The target was a LytTR family transcriptional regulator from Fibrella rubiginis, with the sequence: MPKQGQQQLAVSELVYLRSEGNYTWLFWTNGQQTLLPRTLKYVEAKLPANAFVRLHRHHTVNSSHVVGVCQKVTGLVVRLSNGQSLVVARRRRSQILKQFQSLYERLENRP

The starting antibody Fv, its heavy (HC) and light (LC) chains each numbered sequentially, was: VH: QVQLQQSGPELVRPGVSVKISCKGSGYTFTDYYIHWVKQSHAESLEWIGVIDTDDGETNYNQKFKDKATMTVDISSSTAYLELARLTSEDSAIYYCAREDPDETNIDYWGQGTLVTVSS VL: DIVMTQTPKFLLVSAGDKVTITCKASQSLLKWITWYQQKPGQSPKLLIYYTSRRHTGVPDRFTGSGYGTDFTFTISTVQAEDLAVYFCQQDLGRTMTFGGGTKVEIK

Predicted structure:
């Protein structure tokens, strides 16, 4: 990533990406945020293959930072290592469940 | 200065319908879900449903499926709740509330709309 | 639907007292419980979500804990301004449900 603020941090420290118009916010494990004058699609293309997964038209997450997946009334939700919880688009629900099946936080049956 | 401004109180007779509005301002309306919640006199909160303001998709509480209709008008940043064939049991305060999909919490509620169904 | 049983229904306390409210769910919520405050004449306000996370601007005296079916909300030193009804809430599965509320009054 050839932009301001992208140096000095490894991709493993990148938690997730959020689009904002033609710009992309990068959220890092140290709590810093970097704004790039590039679209989310452009930034994704520069990331290692299969390390990041698109949840939503606005959100792409680092798979290694996904710590849980849960079904809520609004849909499927992904929990991240930085404490955030992000909603998964309806059309991507099945793919995300399959990819993170081992992290699924299901409701127990009757006590 | 996030604001969810709801329409004013309604006093109506049984059998009619009402349509409550909820206008969002101070934020990007289509970035948040809108929930509708009924509060009856018994200090009880009942969830009516949720609407995705970006595409209009809904999930209703089965109890309200034949009573309530949720819609949005993106151009005016307004969500609507229509209540059909009102009875005295529909007298309540109705709230809209927004959910932040990035935190998955309901972080702001409208001021409420009092609906009174009288004979 | 998941039933949320909230106790007690009513508390009369003095300023500075510790307030403890419990909520028992009919099915496991893991950690997906939320607590709201509703002051007289106002709409509900978010206090705590995901069991123990305070919403921005919520004072430290408000805390939450629990896991599974048994959850606790605490006001460590109640203030006069904490007079309100408090609700627990879950949003898992198909239907969101609320506890029956706890009215806290300050004498």
């Amino acid at each position: 990533m050839p932009k301001q603020g992208q140096q000095q941090l490894a991709v493993s420290e990148l938690v997730y990406l959020r689009s904002e118009g033609n710009y992309t916010w990068l959220f890092w494990t140290n709590g810093q945020q970097t704004l790039l004058p590039r679209t989310l699609k452009y930034v994704e293309a520069k990331l290692p293959a299969n390390a990041f997964v698109r949840l939503h038209r606005h959100h792409t997450v680092n798979s290694s930072h996904v710590v849980g997946v849960c079904q809520k009334v609004t849909g499927l939700v992904v929990r991240l290592s930085n404490g955030q919880s992000l909603v998964v688009a309806r059309r991507r629900r099945s793919q995300i469940l399959k990819q993170f099946q081992s992290l699924y936080e299901r409701l127990e049956n009757r006590p | 200065q996030v604001q969810l401004q709801q329409s004013g109180p309604e006093l109506v007779r049984p059998g009619v319908s009402v349509k409550i509005s909820c206008k969002g301002s101070g934020y990007t309306f289509t970035d948040y879900y809108i929930h509708w919640v009924k509060q009856s006199h018994a200090e009880s909160l009942e969830w009516i449903g949720v609407i995705d303001t970006d595409d209009g998709e809904t999930n209703y509480n089965q109890k309200f499926k034949d009573k309530a209709t949720m819609t949005v008008d993106i151009s005016s940043s307004t969500a609507y709740l229509e209540l059909a064939r009102l009875t005295s049991e529909d007298s309540a305060i109705y709230y809209c509330a927004r959910e932040d999909p990035d935190e998955t919490n309901i972080d702001y509620w409208g001021q409420g709309t009092l609906v009174t169904v009288s004979s | 639907d998941i039933v949320m049983t909230q106790t007690p229904k009513f508390l009369l306390v003095s300023a500075g007292d510790k307030v403890t409210i419990t909520c028992k769910a009919s099915q496991s919520l893991l950690k997906w419980i939320t607590w709201y405050q509703q002051k007289p004449g106002q709409s509900p306000k978010l206090l705590i979500y995901y069991t123990s996370r305070r919403h921005t601007g919520v004072p430290d005296r408000f805390t939450g804990s629990g896991y599974g079916t048994d959850f606790t909300f605490t006001i460590s030193t109640v203030q006069a301004e904490d007079l309100a009804v408090y609700f627990c809430q879950q949003d898992l599965g198909r239907t969101m449900t609320f506890g029956g509320g706890t009215k806290v009054e300050i004498k």

All structures and outcomes described here were predicted by computation, and none was measured.

With LC Met96 swapped to Trp, predicted affinity was lower than that of the starting design, which remained the incumbent. The methionine, in CDR-L3, had rested against target Val73. The mutant could not be placed reliably, but the indole may have been too bulky for that space.

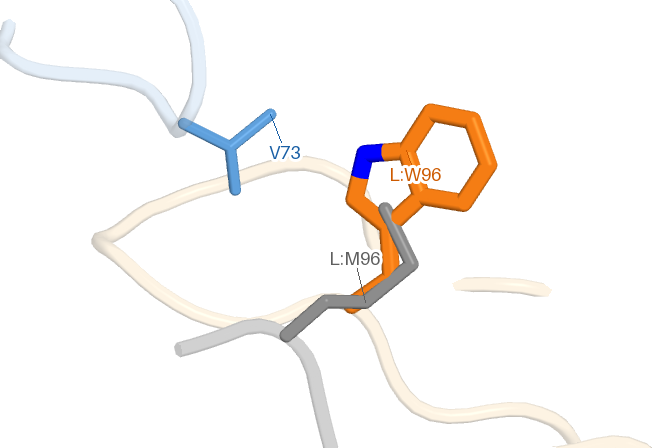
LC Met96 to Trp beside target Val73, with the old side chain gray, the new one orange and the target blue. Here and below, any dashes link polar atoms that lie close in one sampled model; the text counts only contacts that most of the models share.

The LC Arg53 to Val mutant was expected to bind about as well as the incumbent and was not retained. The CDR-L2 arginine had lain against target Gly83 and hydrogen-bonded to its backbone, whereas valine made no lasting contact. That interaction therefore appeared dispensable.

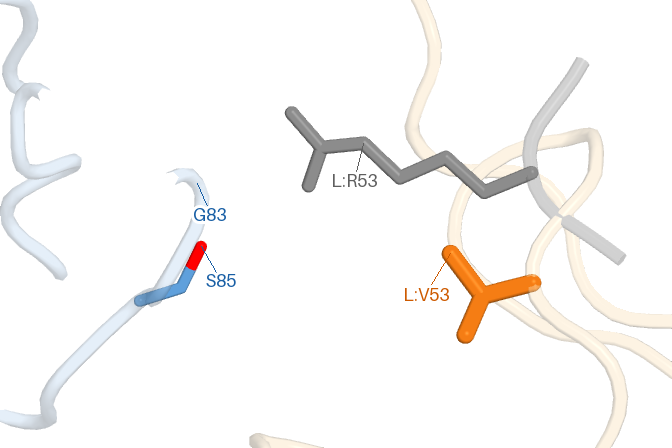
LC Arg53 to Val, with target Gly83 and Ser85.

For HC Tyr33 to Asn together with LC Asp91 to Asn, the computed verdict was greatly worsened binding. In the incumbent, the CDR-H1 tyrosine covered target Thr74 and Val87, while the CDR-L3 aspartate formed a salt bridge with target Lys72 and a backbone hydrogen bond with target Val73. No dependable complex emerged, and the loss of the ring could not be separated from the loss of the charge.

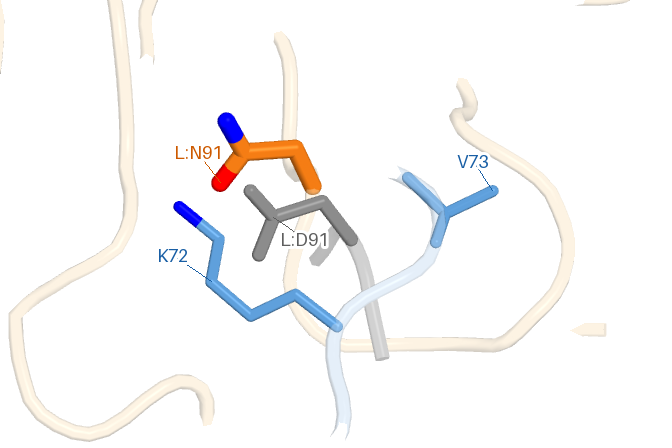
LC Asp91 to Asn, with target Lys72 and Val73.

Pairing LC Tyr50 to Arg with LC Met96 to Leu left predicted affinity essentially unaltered, and the incumbent stood. The CDR-L2 tyrosine had packed against and hydrogen-bonded to target Arg79; the arginine bonded instead to the backbone of target Gly83. Leucine preserved the contact with target Val73, suggesting that LC position 96 accepted an aliphatic side chain near methionine in size.

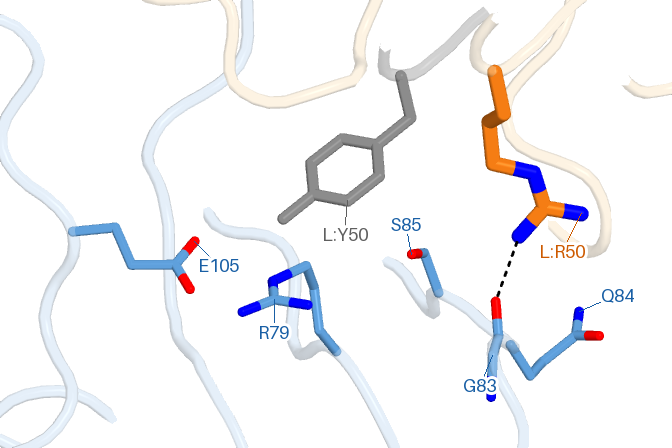
LC Tyr50 to Arg, with target Arg79, Gly83, Gln84, Ser85 and Glu105.

Once LC Thr95 to Ile was in the sequence, modelled affinity was about the same, and the swap was set aside. Both side chains at this CDR-L3 position only grazed target Val73, so the added hydrophobicity probably had little to act on.

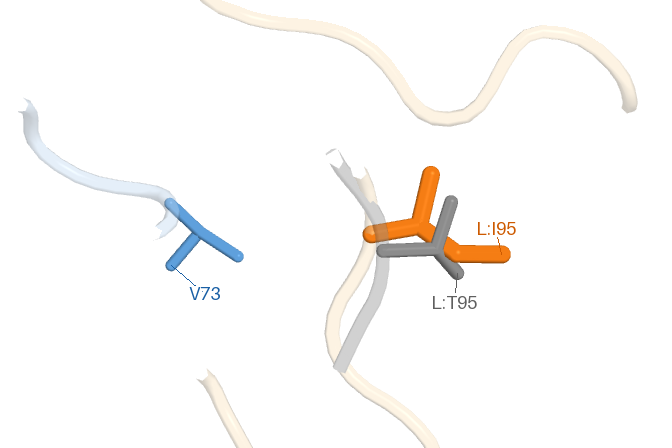
LC Thr95 to Ile, with target Val73.

The HC Glu99 to Trp mutant was predicted to bind far more tightly than the incumbent and replaced it. The CDR-H3 glutamate had scarcely reached target Thr74, whereas tryptophan lay against both Thr74 and Val87. A broad ring plausibly suited their methyl groups better than a carboxylate did. Elsewhere, HC His35 gained a hydrogen bond to target Thr74, and the HC Thr30 backbone gained one to target Arg57, although some packing was lost, including that of HC Tyr33 on target Val87.

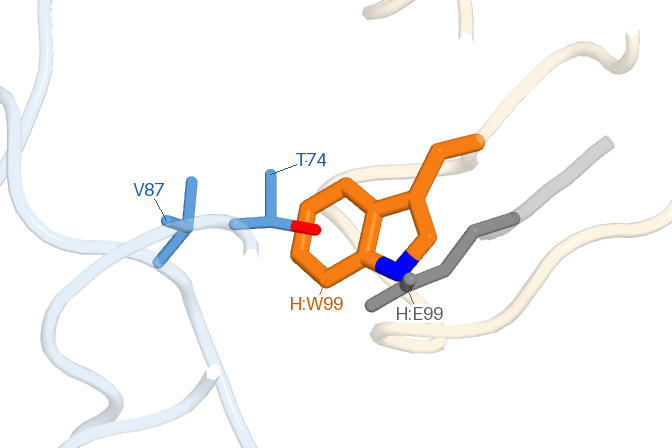
HC Glu99 to Trp, with target Thr74 and Val87.

The computed verdict on HC Pro101 to Met with HC Thr104 to Ser was improved binding, and both CDR-H3 swaps were carried forward. Methionine kept proline's packing and backbone hydrogen bond with target Val87 while also reaching target His56. Serine gave up threonine's contacts with target Lys72 and Leu86, stayed against Val77 and Ser85, and hydrogen-bonded to the Ser85 backbone. Between the two sites, HC Asp102 gained hydrogen bonds to target Tyr16 and Ser85. The loop may have settled into a better fit, though neither swap could be credited alone.

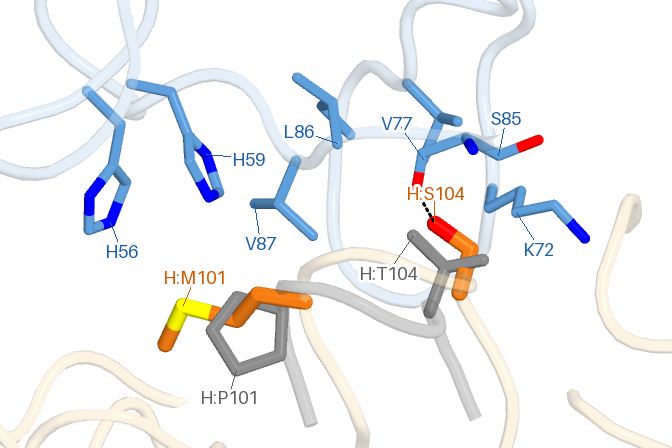
HC Pro101 to Met and HC Thr104 to Ser, with target residues including His56, Val77, Ser85 and Val87.

HC Asn59 to Trp combined with LC Arg53 to Ile fell in the same predicted affinity class as the incumbent, and neither was kept. In CDR-H2, a hydrogen bond to the backbone of target Val73 was exchanged for tryptophan packing against target Arg90, perhaps an even trade. Isoleucine, like valine before it, lost hold of target Gly83.

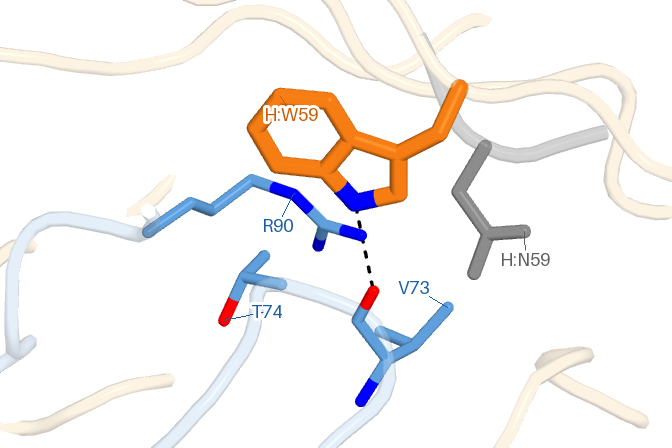
HC Asn59 to Trp, with target Val73, Thr74 and Arg90.

With HC Tyr33 to Pro and HC Val50 to Ile in place, predicted affinity was far lower, and the pair was discarded. Both original residues had touched target Thr74, and the tyrosine also met target Val87. The mutant's binding geometry was uncertain. Proline removed the aromatic ring and may have distorted CDR-H1, while isoleucine may have crowded the CDR-H2 side of the same patch.

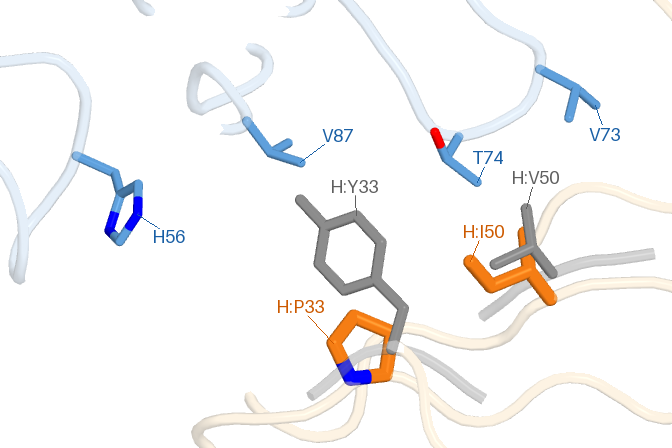
HC Tyr33 to Pro and HC Val50 to Ile, with target His56, Val73, Thr74 and Val87.

The LC Asp91 to Gly mutant was expected to bind far less tightly than the incumbent, and it yielded no trustworthy complex. This single swap showed that the position mattered in its own right. Glycine, like the earlier asparagine, could not form the salt bridge to target Lys72, making lost charge a likely cause. Its flexibility might also have loosened the backbone pairing with target Val73.

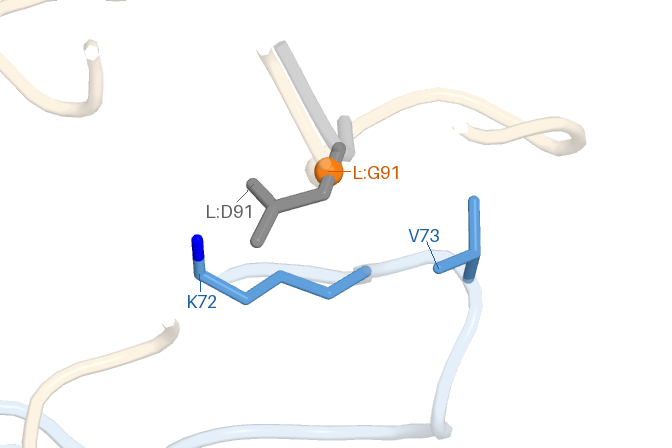
LC Asp91 to Gly, overlaid on the incumbent's pose, with target Lys72 and Val73.

For HC Trp99 to Leu with LC Leu92 to Phe, modelled binding worsened, leaving the incumbent in place. The smaller HC residue still touched target Thr74 but no longer reached Val87, and HC Asp102 lost its hydrogen bonds to target Tyr16 and Ser85. In CDR-L3, phenylalanine added target Arg106 to the existing contacts with Cys70 and Leu107. The losses around CDR-H3 may have outweighed this addition, although the swaps were not tested separately.

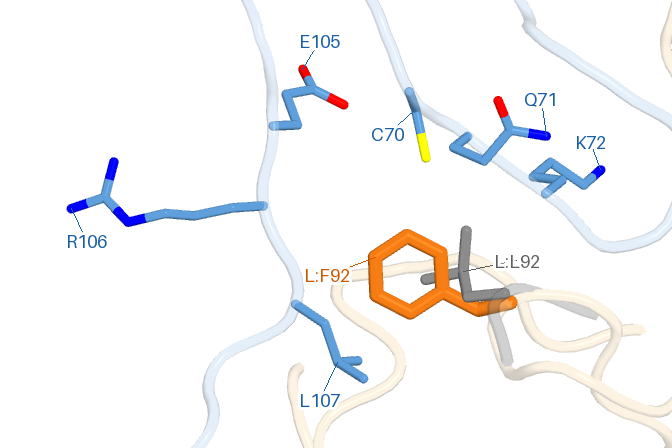
LC Leu92 to Phe, with target residues including Cys70, Arg106 and Leu107.

LC Gly93 to Ile together with LC Arg94 to Tyr severely compromised predicted affinity and was not adopted. Both CDR-L3 positions had only brushed target Val73; tyrosine did likewise, while isoleucine met target Leu107. Further away, HC Tyr33 and HC Val50 both lost target Thr74. The local contacts did not explain so large a decline, though replacing glycine might have reshaped the loop and shifted the binder.

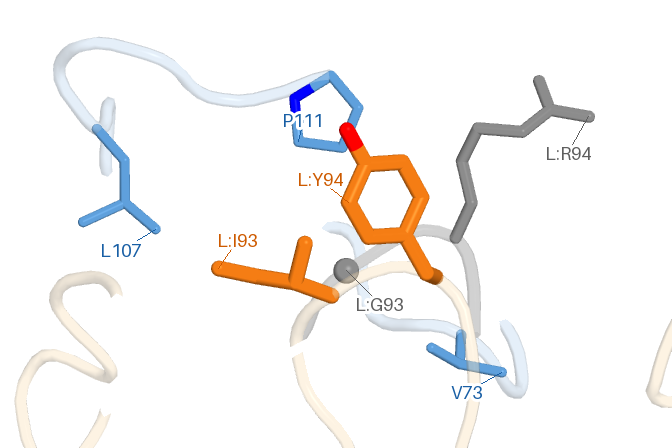
LC Gly93 to Ile and LC Arg94 to Tyr, with target Val73, Leu107 and Pro111.

Once HC Asp31 to Leu and HC Asp102 to Glu were introduced, computed affinity was higher, and this mutant became the incumbent. In CDR-H1, leucine surrendered a salt bridge to target Arg57 and a hydrogen bond to His58, but packed against target Arg18 as well as His58. In CDR-H3, glutamate retained the salt bridge to target Arg18 and the hydrogen bonds to Tyr16, His59 and Ser85, and added packing against Tyr16 and His59. Closer packing around this preserved polar network may have explained the gain, which belonged to the pair jointly.

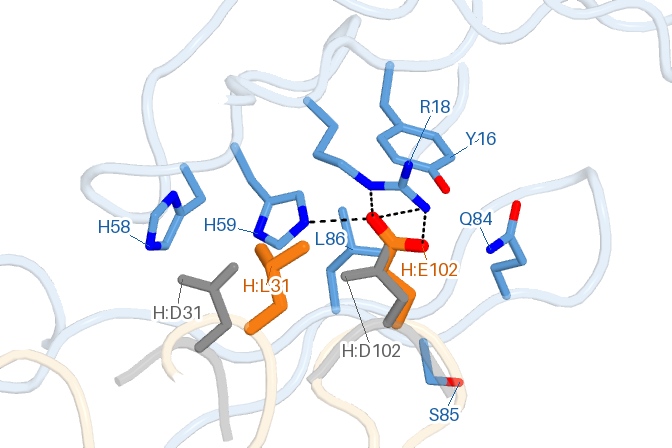
HC Asp31 to Leu and HC Asp102 to Glu, with target residues including Tyr16, Arg18, His58 and His59.

The mutant carrying HC Leu31 to Glu and HC Val50 to Pro was expected to bind less tightly than the incumbent and was dropped. Glutamate stayed against target His58 but lost target Arg18, forming no salt bridge despite their opposite charges. Proline still touched target Thr74, while the HC Thr58 backbone lost its hydrogen bond to target Arg90. Either reduced packing or strain in CDR-H2 could have been responsible.

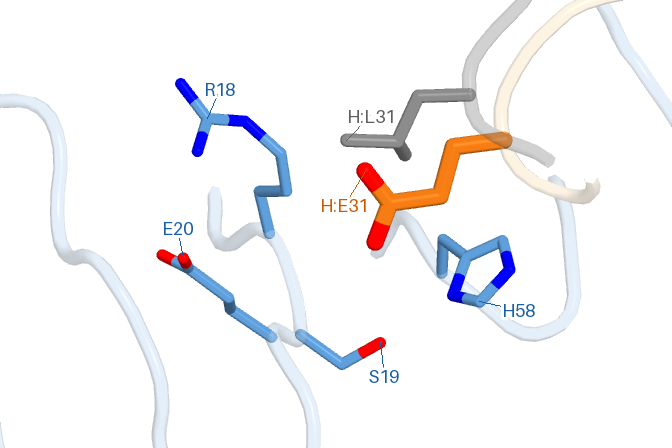
HC Leu31 to Glu, with target Arg18, Ser19, Glu20 and His58.

For HC Tyr33 to Arg with HC Trp99 to Lys, the predicted verdict was much weaker binding than the incumbent's. Both aromatic rings had covered target Thr74 and Val87. Their replacements hydrogen-bonded to Thr74 but lost that packing, and the new lysine lay near target Lys72. Lost nonpolar contact and repulsion between like charges probably both contributed.

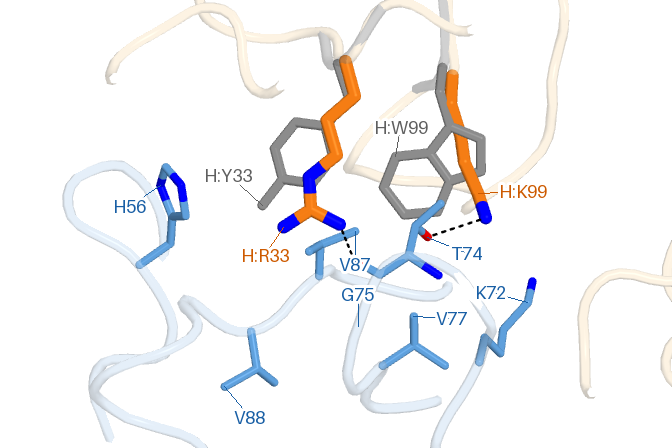
HC Tyr33 to Arg and HC Trp99 to Lys, with target residues including Lys72, Thr74 and Val87.

The best design overall carried HC Asp31 to Leu, HC Glu99 to Trp, HC Pro101 to Met, HC Asp102 to Glu and HC Thr104 to Ser, with the LC unchanged. It was predicted to bind far more tightly than the starting design, through a confidently modelled interface.

Its sequence was: VH: QVQLQQSGPELVRPGVSVKISCKGSGYTFTLYYIHWVKQSHAESLEWIGVIDTDDGETNYNQKFKDKATMTVDISSSTAYLELARLTSEDSAIYYCARWDMEESNIDYWGQGTLVTVSS VL: DIVMTQTPKFLLVSAGDKVTITCKASQSLLKWITWYQQKPGQSPKLLIYYTSRRHTGVPDRFTGSGYGTDFTFTISTVQAEDLAVYFCQQDLGRTMTFGGGTKVEIK

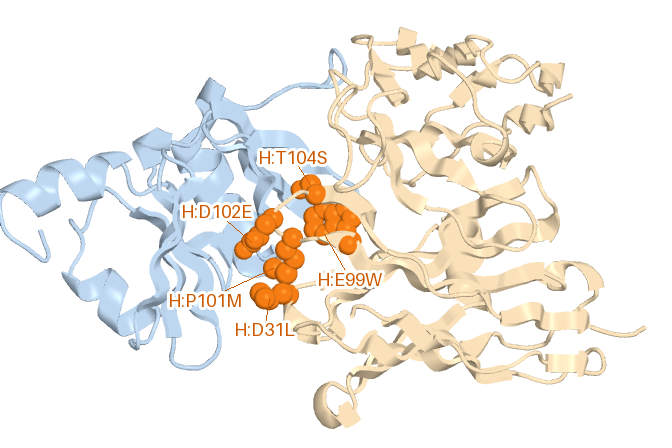
The final complex, with the target pale blue, the binder pale orange and side chains differing from the start as orange spheres.

Taken together, the predictions favored aromatic cover for target Thr74 and Val87, and an acidic partner for target Lys72. Single swaps supported HC Trp99 and LC Asp91 in these roles, while the case for HC Tyr33 rested on paired swaps. Also on paired evidence, they favored a CDR-H3 that bonded to the target backbone at Ser85 and Val87 while presenting a long nonpolar side chain at HC 101, glutamate at HC 102 and a small hydroxyl at HC 104, accompanied by leucine at HC 31 against target Arg18 and His58.

The predictions tolerated the swaps tried at LC 50, LC 53, LC 95 and HC 59, and accepted methionine or leucine at LC 96 beside target Val73. They disfavored tryptophan at LC 96 and removal of the acid at LC 91. Within pairs, they also disfavored positive charges at HC 33 and HC 99, a smaller residue at HC 99, proline at HC 33 or HC 50, and bulky replacements for LC Gly93 and LC Arg94.